# Substitutions in a minibinder against ribosomal protein uS10

The target is bacterial small ribosomal subunit protein uS10: MEKIRVKVFSYDYRLLEESVKTIMAQLSHKGIVITGPIILPTKRKLYTVLRSPHADKKSREQFETKIHKRMIEIKNPTKEVMNILRDISLPAGIDITVKDLSQ

The starting minibinder is: GYENVKKIESYPTYDKGYDRDLVSVIITLKSGRVLDQPFGYIKKSDNYEELKERAREFLEEEADVLEEILEEVLEEVEEEEAQ

A model of the two together, with the target as the first chain:
């Protein structure tokens, strides 16, 4: 049975949710089996930055960035589905990857 | 599975923000640490027993997805402990 996994990434939680909705709406066709959206763990990164080169020893700031992730799995994708995924237009700040799990 | 994991349990919960039913997994590590991780949305139902069954079925049917989630969760734990 042929499967593909579509992972969607963004620093912006709300943008991610809207983009996932758009993808699922465009893939909503007769006979297509879609699992999702699946919530993947949020990746958290911490950065320590000095506010000034000449600041006191206590002049440090920590910034946290979060990468939000979702995944959908499509069973038995048609050529139409693959064309939709290739042509889909998503806003800046959205990353998408497609993985083929043919087994 | 993974040698650091003692057990994994699924349960249904509810996402008030999106008015959707959700499956979460409780991951118990051999260290004794317990993690509660959202897994995915499931078909709505007013019947809690039906939701429990769907949560169990989701975990079984999506075992390879669960492995992907575990890999990412354990990576996060490892990063936290490495500081």
């Amino acid at each position: 049975m042929e499967k593909i996994r579509v992972k969607v990434f963004s620093y912006d939680y709300r943008l991610l949710e809207e983009s996932v909705k758009t993808i699922m709406a465009q893939l909503s066709h007769k006979g297509i089996v879609i699992t999702g959206p699946i919530i993947l763990p949020t990746k958290r990164k911490l950065y320590t930055v000095l506010r000034s080169p000449h600041a006191d020893k206590k002049s440090r700031e920590q910034f946290e960035t979060k990468i939000h992730k979702r995944m959908i799995e499509i069973k038995n994708p048609t050529k139409e589905v693959m064309n939709i995924l290739r042509d889909i237009s998503l806003p800046a700040g959205i990353d998408i990857t497609v993985k083929d799990l043919s087994q | 599975g993974y040698e650091n994991v003692k057990k994994i349990e699924s349960y249904p919960t509810y996402d008030k923000g999106y008015d959707r039913d959700l499956v979460s997994v409780i991951i118990t590590l051999k260290s004794g640490r317990v993690l509660d991780q959202p897994f995915g949305y499931i078909k709505k139902s007013d019947n809690y027993e039906e939701l429990k069954e769907r949560a169990r079925e989701f975990l079984e049917e999506e075992a390879d997805v669960l492995e992907e989630i575990l890999e990412e969760v354990l990576e996060e734990v490892e990063e936290e402990e490495a500081q």

All structures and binding effects here are inferred by computation, and none has been observed experimentally.

## Y18W/F39M

Binder Y18 sits in a loop against target E17, and binder F39, in the third strand, forms a backbone hydrogen bond with target I39. One would expect this variant to bind more tightly than the starting design.

W18 hydrogen-bonds to target E17 and spreads across V20, K21, M24 and P37, while M39 keeps the backbone bond. Binder G17 and Y41 also gain backbone hydrogen bonds, to target K21 and P37 respectively. The larger ring plausibly covers the target helix better, though this variant cannot separate the two substitutions. Both carry forward as the running best.

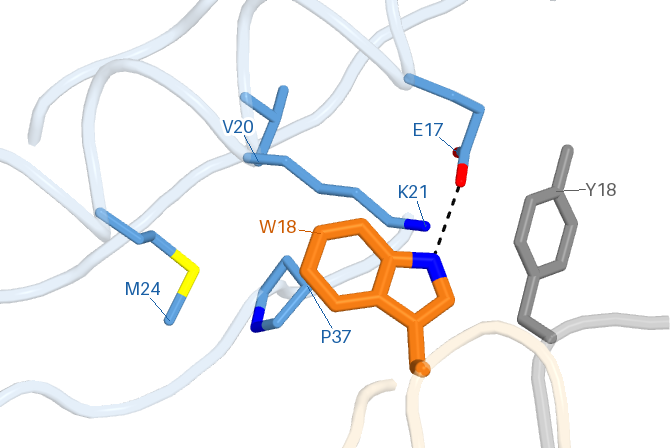
Y18W beside target E17, V20, K21, M24 and P37, with the old side chain gray, the new one orange and target residues blue. These views use one predicted model apiece and draw its polar contacts as dashes; only those that persist from model to model count as bonds in the text.

## M39W

Binder M39 pairs with target I39 through its backbone. The M39W substitution is predicted to compromise affinity severely.

No reliable bound arrangement emerges. Tryptophan could make the same backbone bond, so the likelier problem is fitting its bulk beside the paired strands. M39 stays.

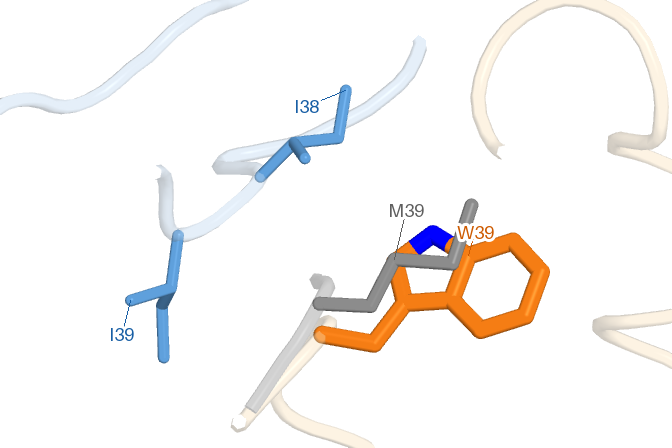
M39W with target I38 and I39.

## R20F/P38W

Binder R20, in the second strand, hydrogen-bonds to the backbone of target G36, and binder P38, in the third, rests on target I39. The computed verdict on R20F/P38W is a large loss.

The binder cannot be placed with confidence. Phenylalanine cannot donate arginine's side-chain hydrogen bond, and tryptophan may crowd the strand pairing. Either could be responsible, and neither is kept.

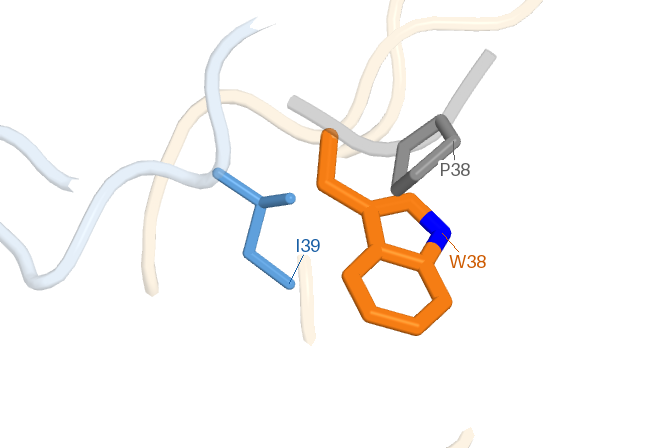
P38W with target I39.

## M39L

Binder M39 again starts with its backbone bond to target I39. For the M39L variant, the predicted strength of binding grows substantially.

L39 retains that bond. In the binder's helix, E61 gains a salt bridge with target K75 and I69 reaches target L40, while V65 leaves target I38. Leucine is less flexible than methionine and much smaller than tryptophan, so it may seat the strand and helix better. L39 joins the running best.

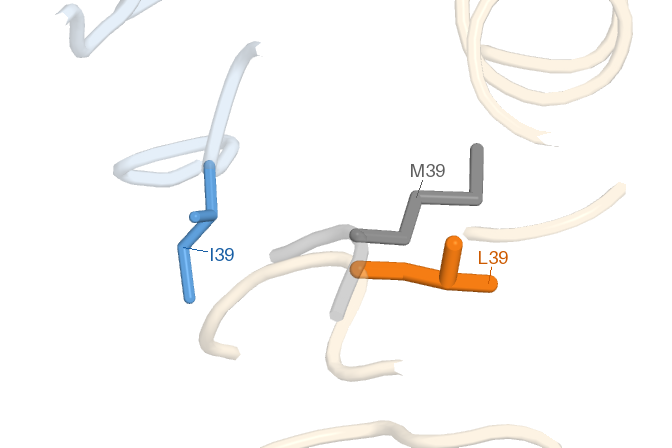
M39L with target I39.

## E62V

Binder E62, in the helix, forms a salt bridge with target R5 and touches T35 and I38, but also lies near the like charge of target E73. In comparison to the running best, the binder carrying E62V shows a large loss of predicted affinity.

V62 keeps only the I38 contact. The salt bridge and longer reach apparently outweigh any repulsion from E73, so E62 stays.

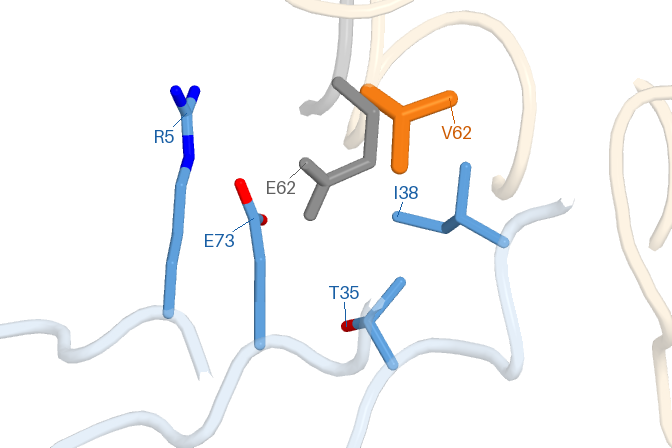
E62V with target R5, T35, I38 and E73.

## D64E/I69M

On the binder's helix, D64 forms a salt bridge with target R5, and I69 lies against target L40 and P41. One would expect this variant to bind more weakly than the running best.

E64 has no lasting target contact, M69 keeps only P41, and binder E62 loses its own bridge to R5. Even conservative changes seem able to spoil the geometry here, although the blame cannot be divided. Both are dropped.

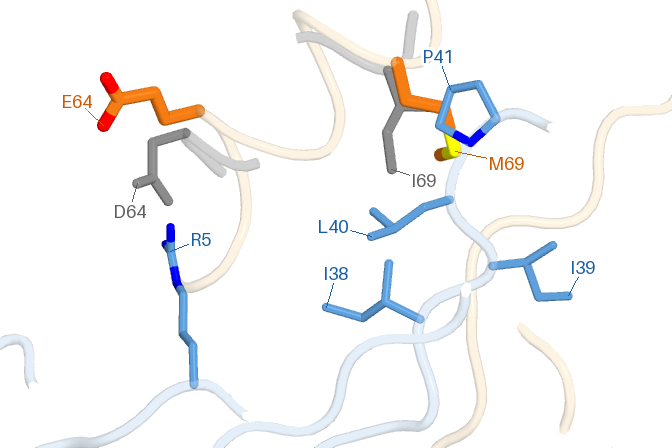
D64E and I69M with target R5, I38, I39, L40 and P41.

## Y41H

Binder Y41, in the third strand, shares a backbone hydrogen bond with target P37 and lies over P37 and I39. Y41H is predicted to cut affinity sharply.

H41 still touches P37 but loses the backbone bond and the I39 contact. The binder shifts, gaining polar contacts through its Q37 and E62 while losing contacts made by its R20, F58 and E61. The smaller, more polar ring probably holds this nonpolar patch poorly. Y41 stays.

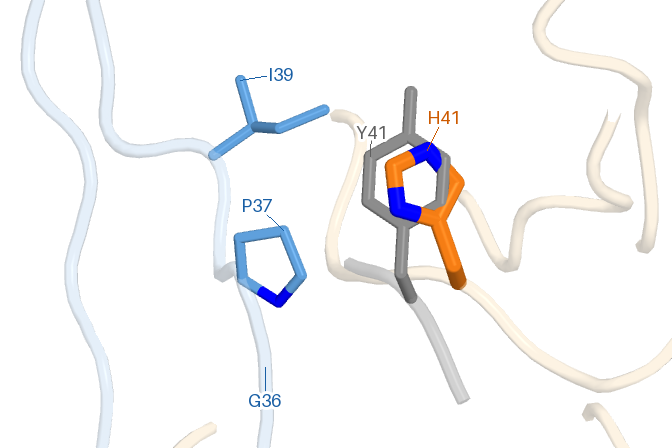
Y41H with target G36, P37 and I39.

## I69V

This substitution trims one carbon from binder I69, which contacts target L40 and P41. The predicted verdict is a loss.

V69 only grazes target I38, I39 and L40. Some contacts appear elsewhere, including a salt bridge from binder D64 to target K3, but binder G17, W18 and R20 each lose a hydrogen bond. Isoleucine's shape may help seat the whole interface, and it is retained.

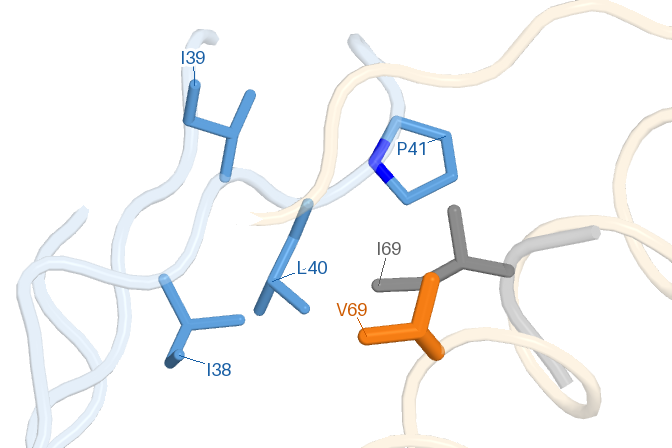
I69V with target I38, I39, L40 and P41.

## E72F

Binder E72, farther along the helix, rests against target P41. For the E72F variant, modelled binding grows stronger.

F72 touches the same proline, and an aromatic face probably suits that nonpolar ring better than a carboxylate does. Binder R20 gains a hydrogen bond to the backbone of target I34. Meanwhile, binder W18 loses its hydrogen bond to target E17, and binder E62 and I69 lose contact with target T35 and L40 respectively. F72 enters the running best.

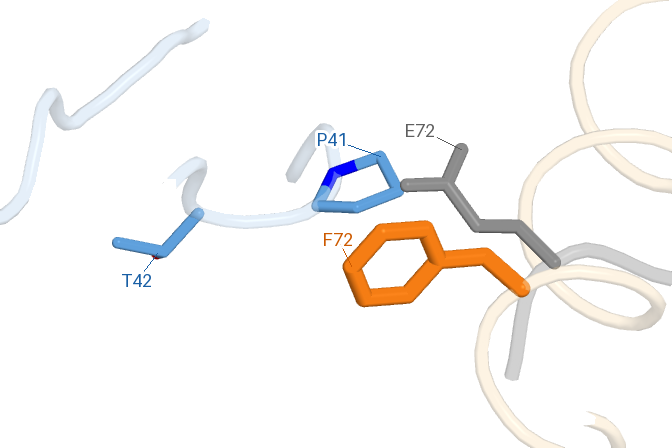
E72F with target P41 and T42.

## G17D

Binder G17, in the loop beside W18, makes a backbone hydrogen bond to target K21. Relative to the running best, the binder carrying G17D shows a steep drop in computed affinity.

No dependable complex is predicted. The loop may need a backbone conformation that glycine adopts more easily than aspartate, so G17 is kept.

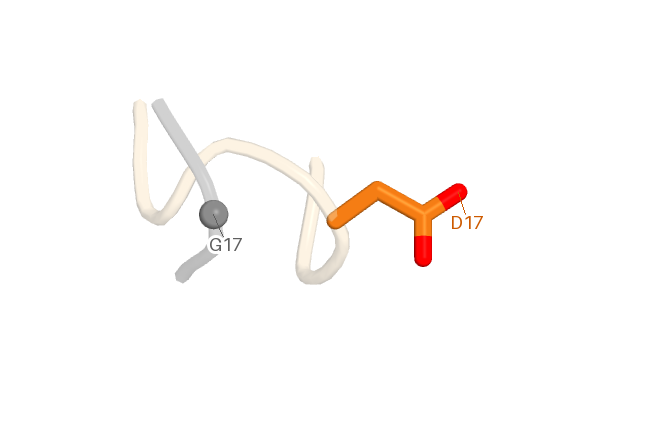
G17D overlaid on the earlier design's pose, with no target residue close enough to draw.

## K52L

Binder K52 lies in the helix and has no persistent contact with the target. One would expect the K52L variant to bind far more weakly than the running best.

L52 makes no persistent contact either, so the interface does not explain this result. An effect on the binder's own fold is possible. K52 stays.

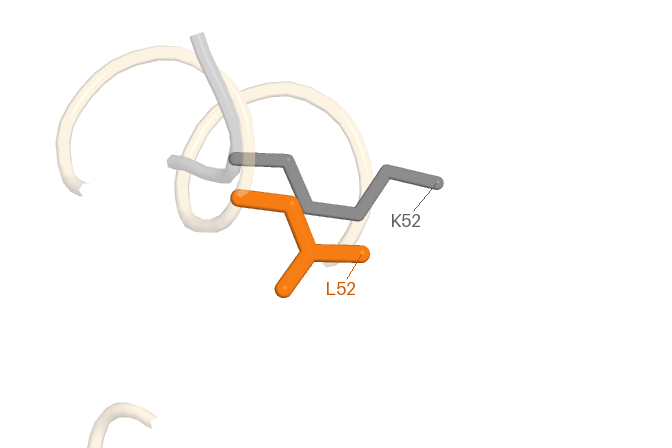
K52L, with no target residue near enough to show.

## Y41N

Binder Y41 now makes backbone hydrogen bonds with target G36 and P37 while covering P37 and I39. The Y41N substitution greatly compromises predicted affinity.

The variant finds no convincing position on the target. As with histidine, a smaller polar side chain probably cannot supply the packing that supports the strand pairing. Tyrosine is kept.

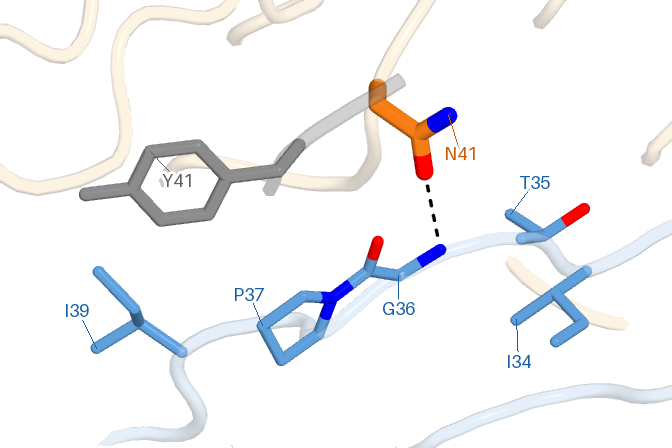
Y41N with target I34, T35, G36, P37 and I39.

## W18Y/E62T

Binder W18 covers target E17, V20, K21 and P37, while binder E62 bridges to target R5 and touches I38. The computed verdict on this pair is a heavy loss.

The binder shifts, leaving Y18 against target Y13 and T62 with only I38. Binder R20 trades its bonds to the target's backbone for target Y13 and E17, and binder G17 lets go of target K21. Either substitution could have removed an anchor, and both are discarded.

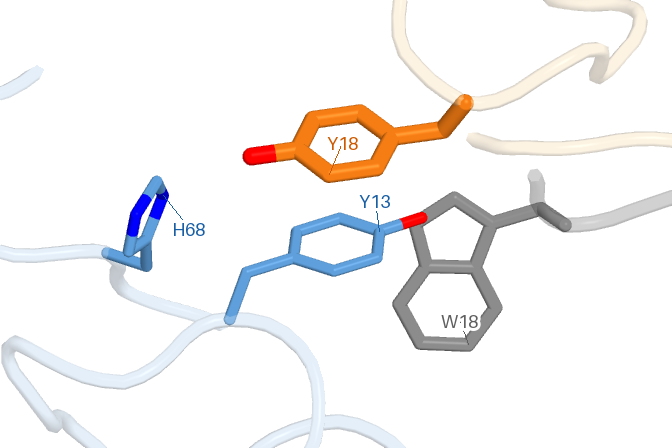
W18Y with target Y13 and H68, the old binder overlaid on the new pose.

## E62D/F72E

This variant shortens binder E62, a partner of target R5, and returns binder F72, on target P41, to glutamate. The expected strength of binding shrinks drastically.

No trustworthy bound structure results. Aspartate may fall short of R5, and E72 gives up the aromatic contact, but their shares of the loss are unknown. Neither carries forward.

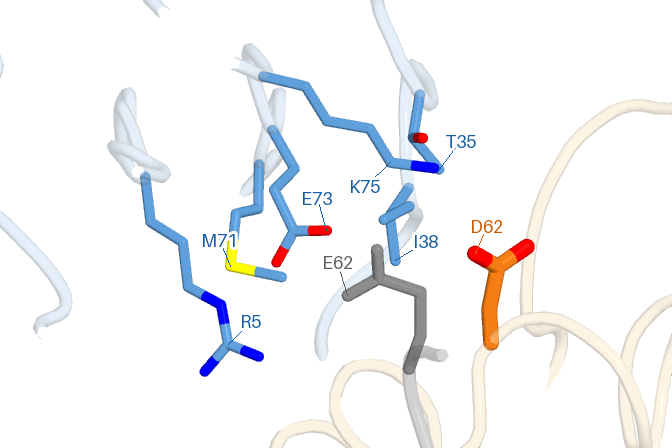
E62D with target R5, T35, I38, M71, E73 and K75.

## W18Y

Here binder W18, which lies across target E17, V20, K21 and P37, reverts to tyrosine alone. Compared with the running best, the variant shows a large loss of predicted affinity.

Its placement on the target becomes uncertain. This isolates the importance of tryptophan in the current design, probably because its fused rings span the target helix and P37 better than a single ring. W18 stays.

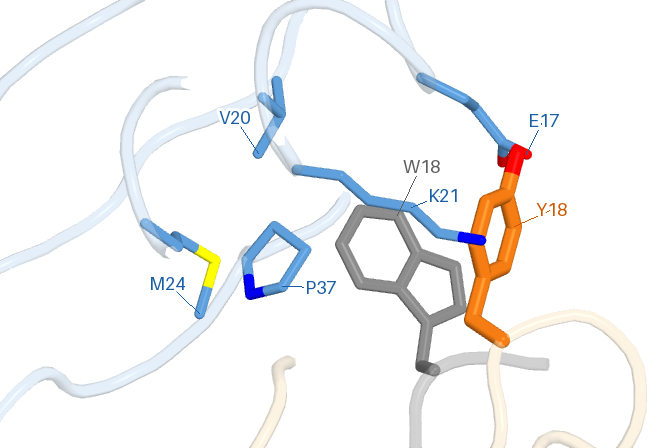
W18Y overlaid on the earlier design's pose, with target E17, V20, K21, M24 and P37.

## D64F

Binder D64 pairs its charge with target R5. One would expect the D64F variant to bind much more weakly than the running best.

The prediction settles on no clear binding mode. Phenylalanine cannot form the salt bridge, and its bulk probably fits this charged edge poorly. D64 is retained.

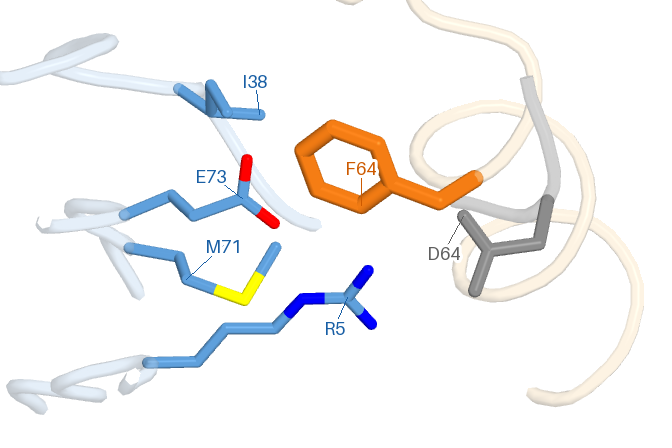
D64F with target R5, I38, M71 and E73.

## E62F

Binder E62 contacts target R5 and I38, close to E73. E62F is predicted to compromise affinity badly.

There is no reliable complex to inspect. Valine and phenylalanine both fare poorly here, as do the pairs containing threonine or aspartate, which suggests a need for glutamate's charge and perhaps its length. E62 stays.

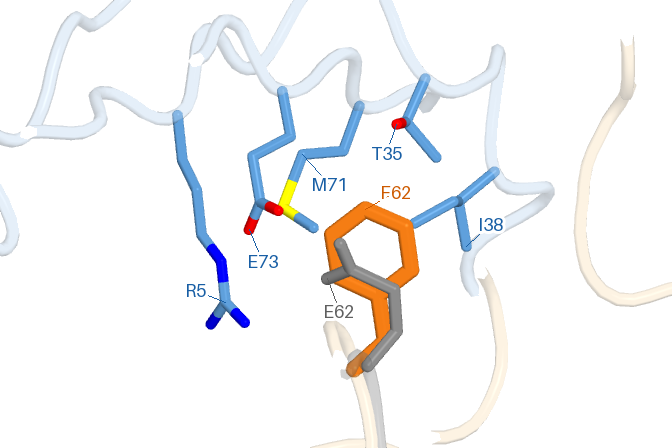
E62F overlaid on the earlier design's pose, with target R5, T35, I38, M71 and E73.

## Y41V/I69L

Binder Y41 engages target G36, P37 and I39, and binder I69 touches target P41. The modelled verdict is a large loss.

The bound arrangement is left unresolved. Both replacements are hydrophobic, but valine lacks the ring and leucine branches at a different carbon, so shape probably matters at one or both sites. Neither is kept.

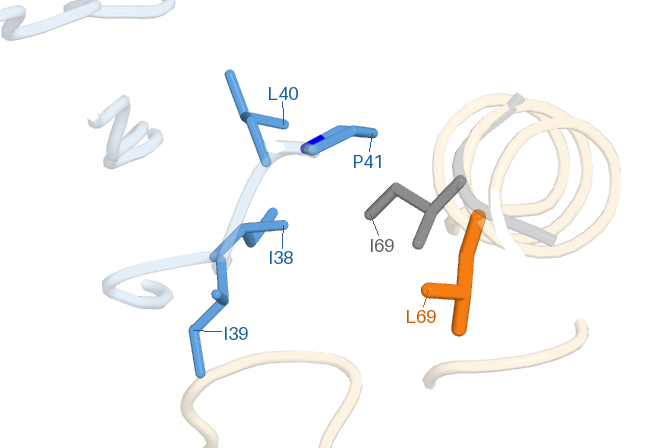
I69L overlaid on the earlier design's pose, with target I38, I39, L40 and P41.

## K7S

Binder K7, in the first strand, makes no sustained contact with the target. For the K7S variant, the predicted strength of binding falls steeply.

The variant cannot be positioned reliably, and the contacts offer no explanation. Lysine may support the binder's own sheet, and it stays.

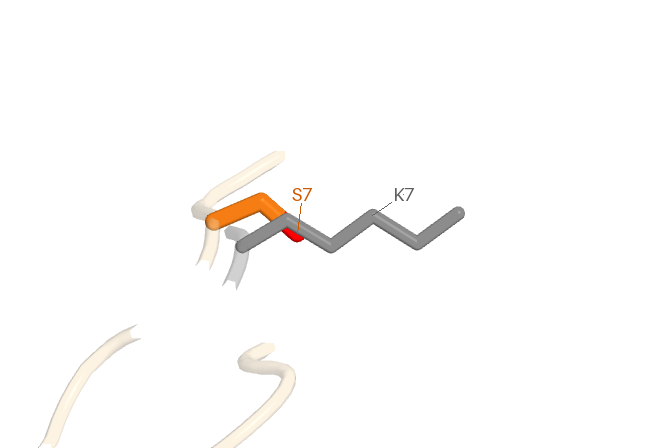
K7S overlaid on the earlier design's pose, with no target residue within drawing range.

## The design carrying Y18W/F39L/E72F

The best design overall has a confidently modelled interface and is predicted to bind far better than the start: GYENVKKIESYPTYDKGWDRDLVSVIITLKSGRVLDQPLGYIKKSDNYEELKERAREFLEEEADVLEEILEFVLEEVEEEEAQ

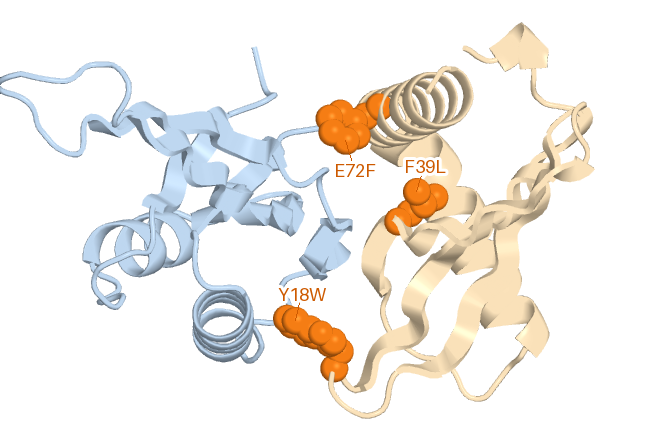
The final complex, with the target pale blue, the binder pale orange and side chains that differ from the start as orange spheres.

## What uS10 wants from a binder

The predictions favor a binder strand that pairs with the target's G36 to I39 stretch through the backbones of binder positions 39 and 41. Leucine does best among the residues tried at 39, and tyrosine at 41, where it covers target P37 and I39. Binder R20 adds hydrogen bonds to the same target strand.

Around that pairing, they favor nonpolar side chains of particular shapes: tryptophan at binder position 18 against the target helix, with glycine before it, and isoleucine at 69 and phenylalanine at 72 against target P41. Acidic residues complete the modelled interface, with binder E62 and D64 facing target R5 and binder E61 facing target K75.

The predictions disfavor tryptophan at binder position 39, smaller residues at 18, 41 or 69, aspartate at 17, and hydrophobic replacements at 62 or 64. Positions away from the interface also deserve caution, since both K7S and K52L sharply weaken predicted binding.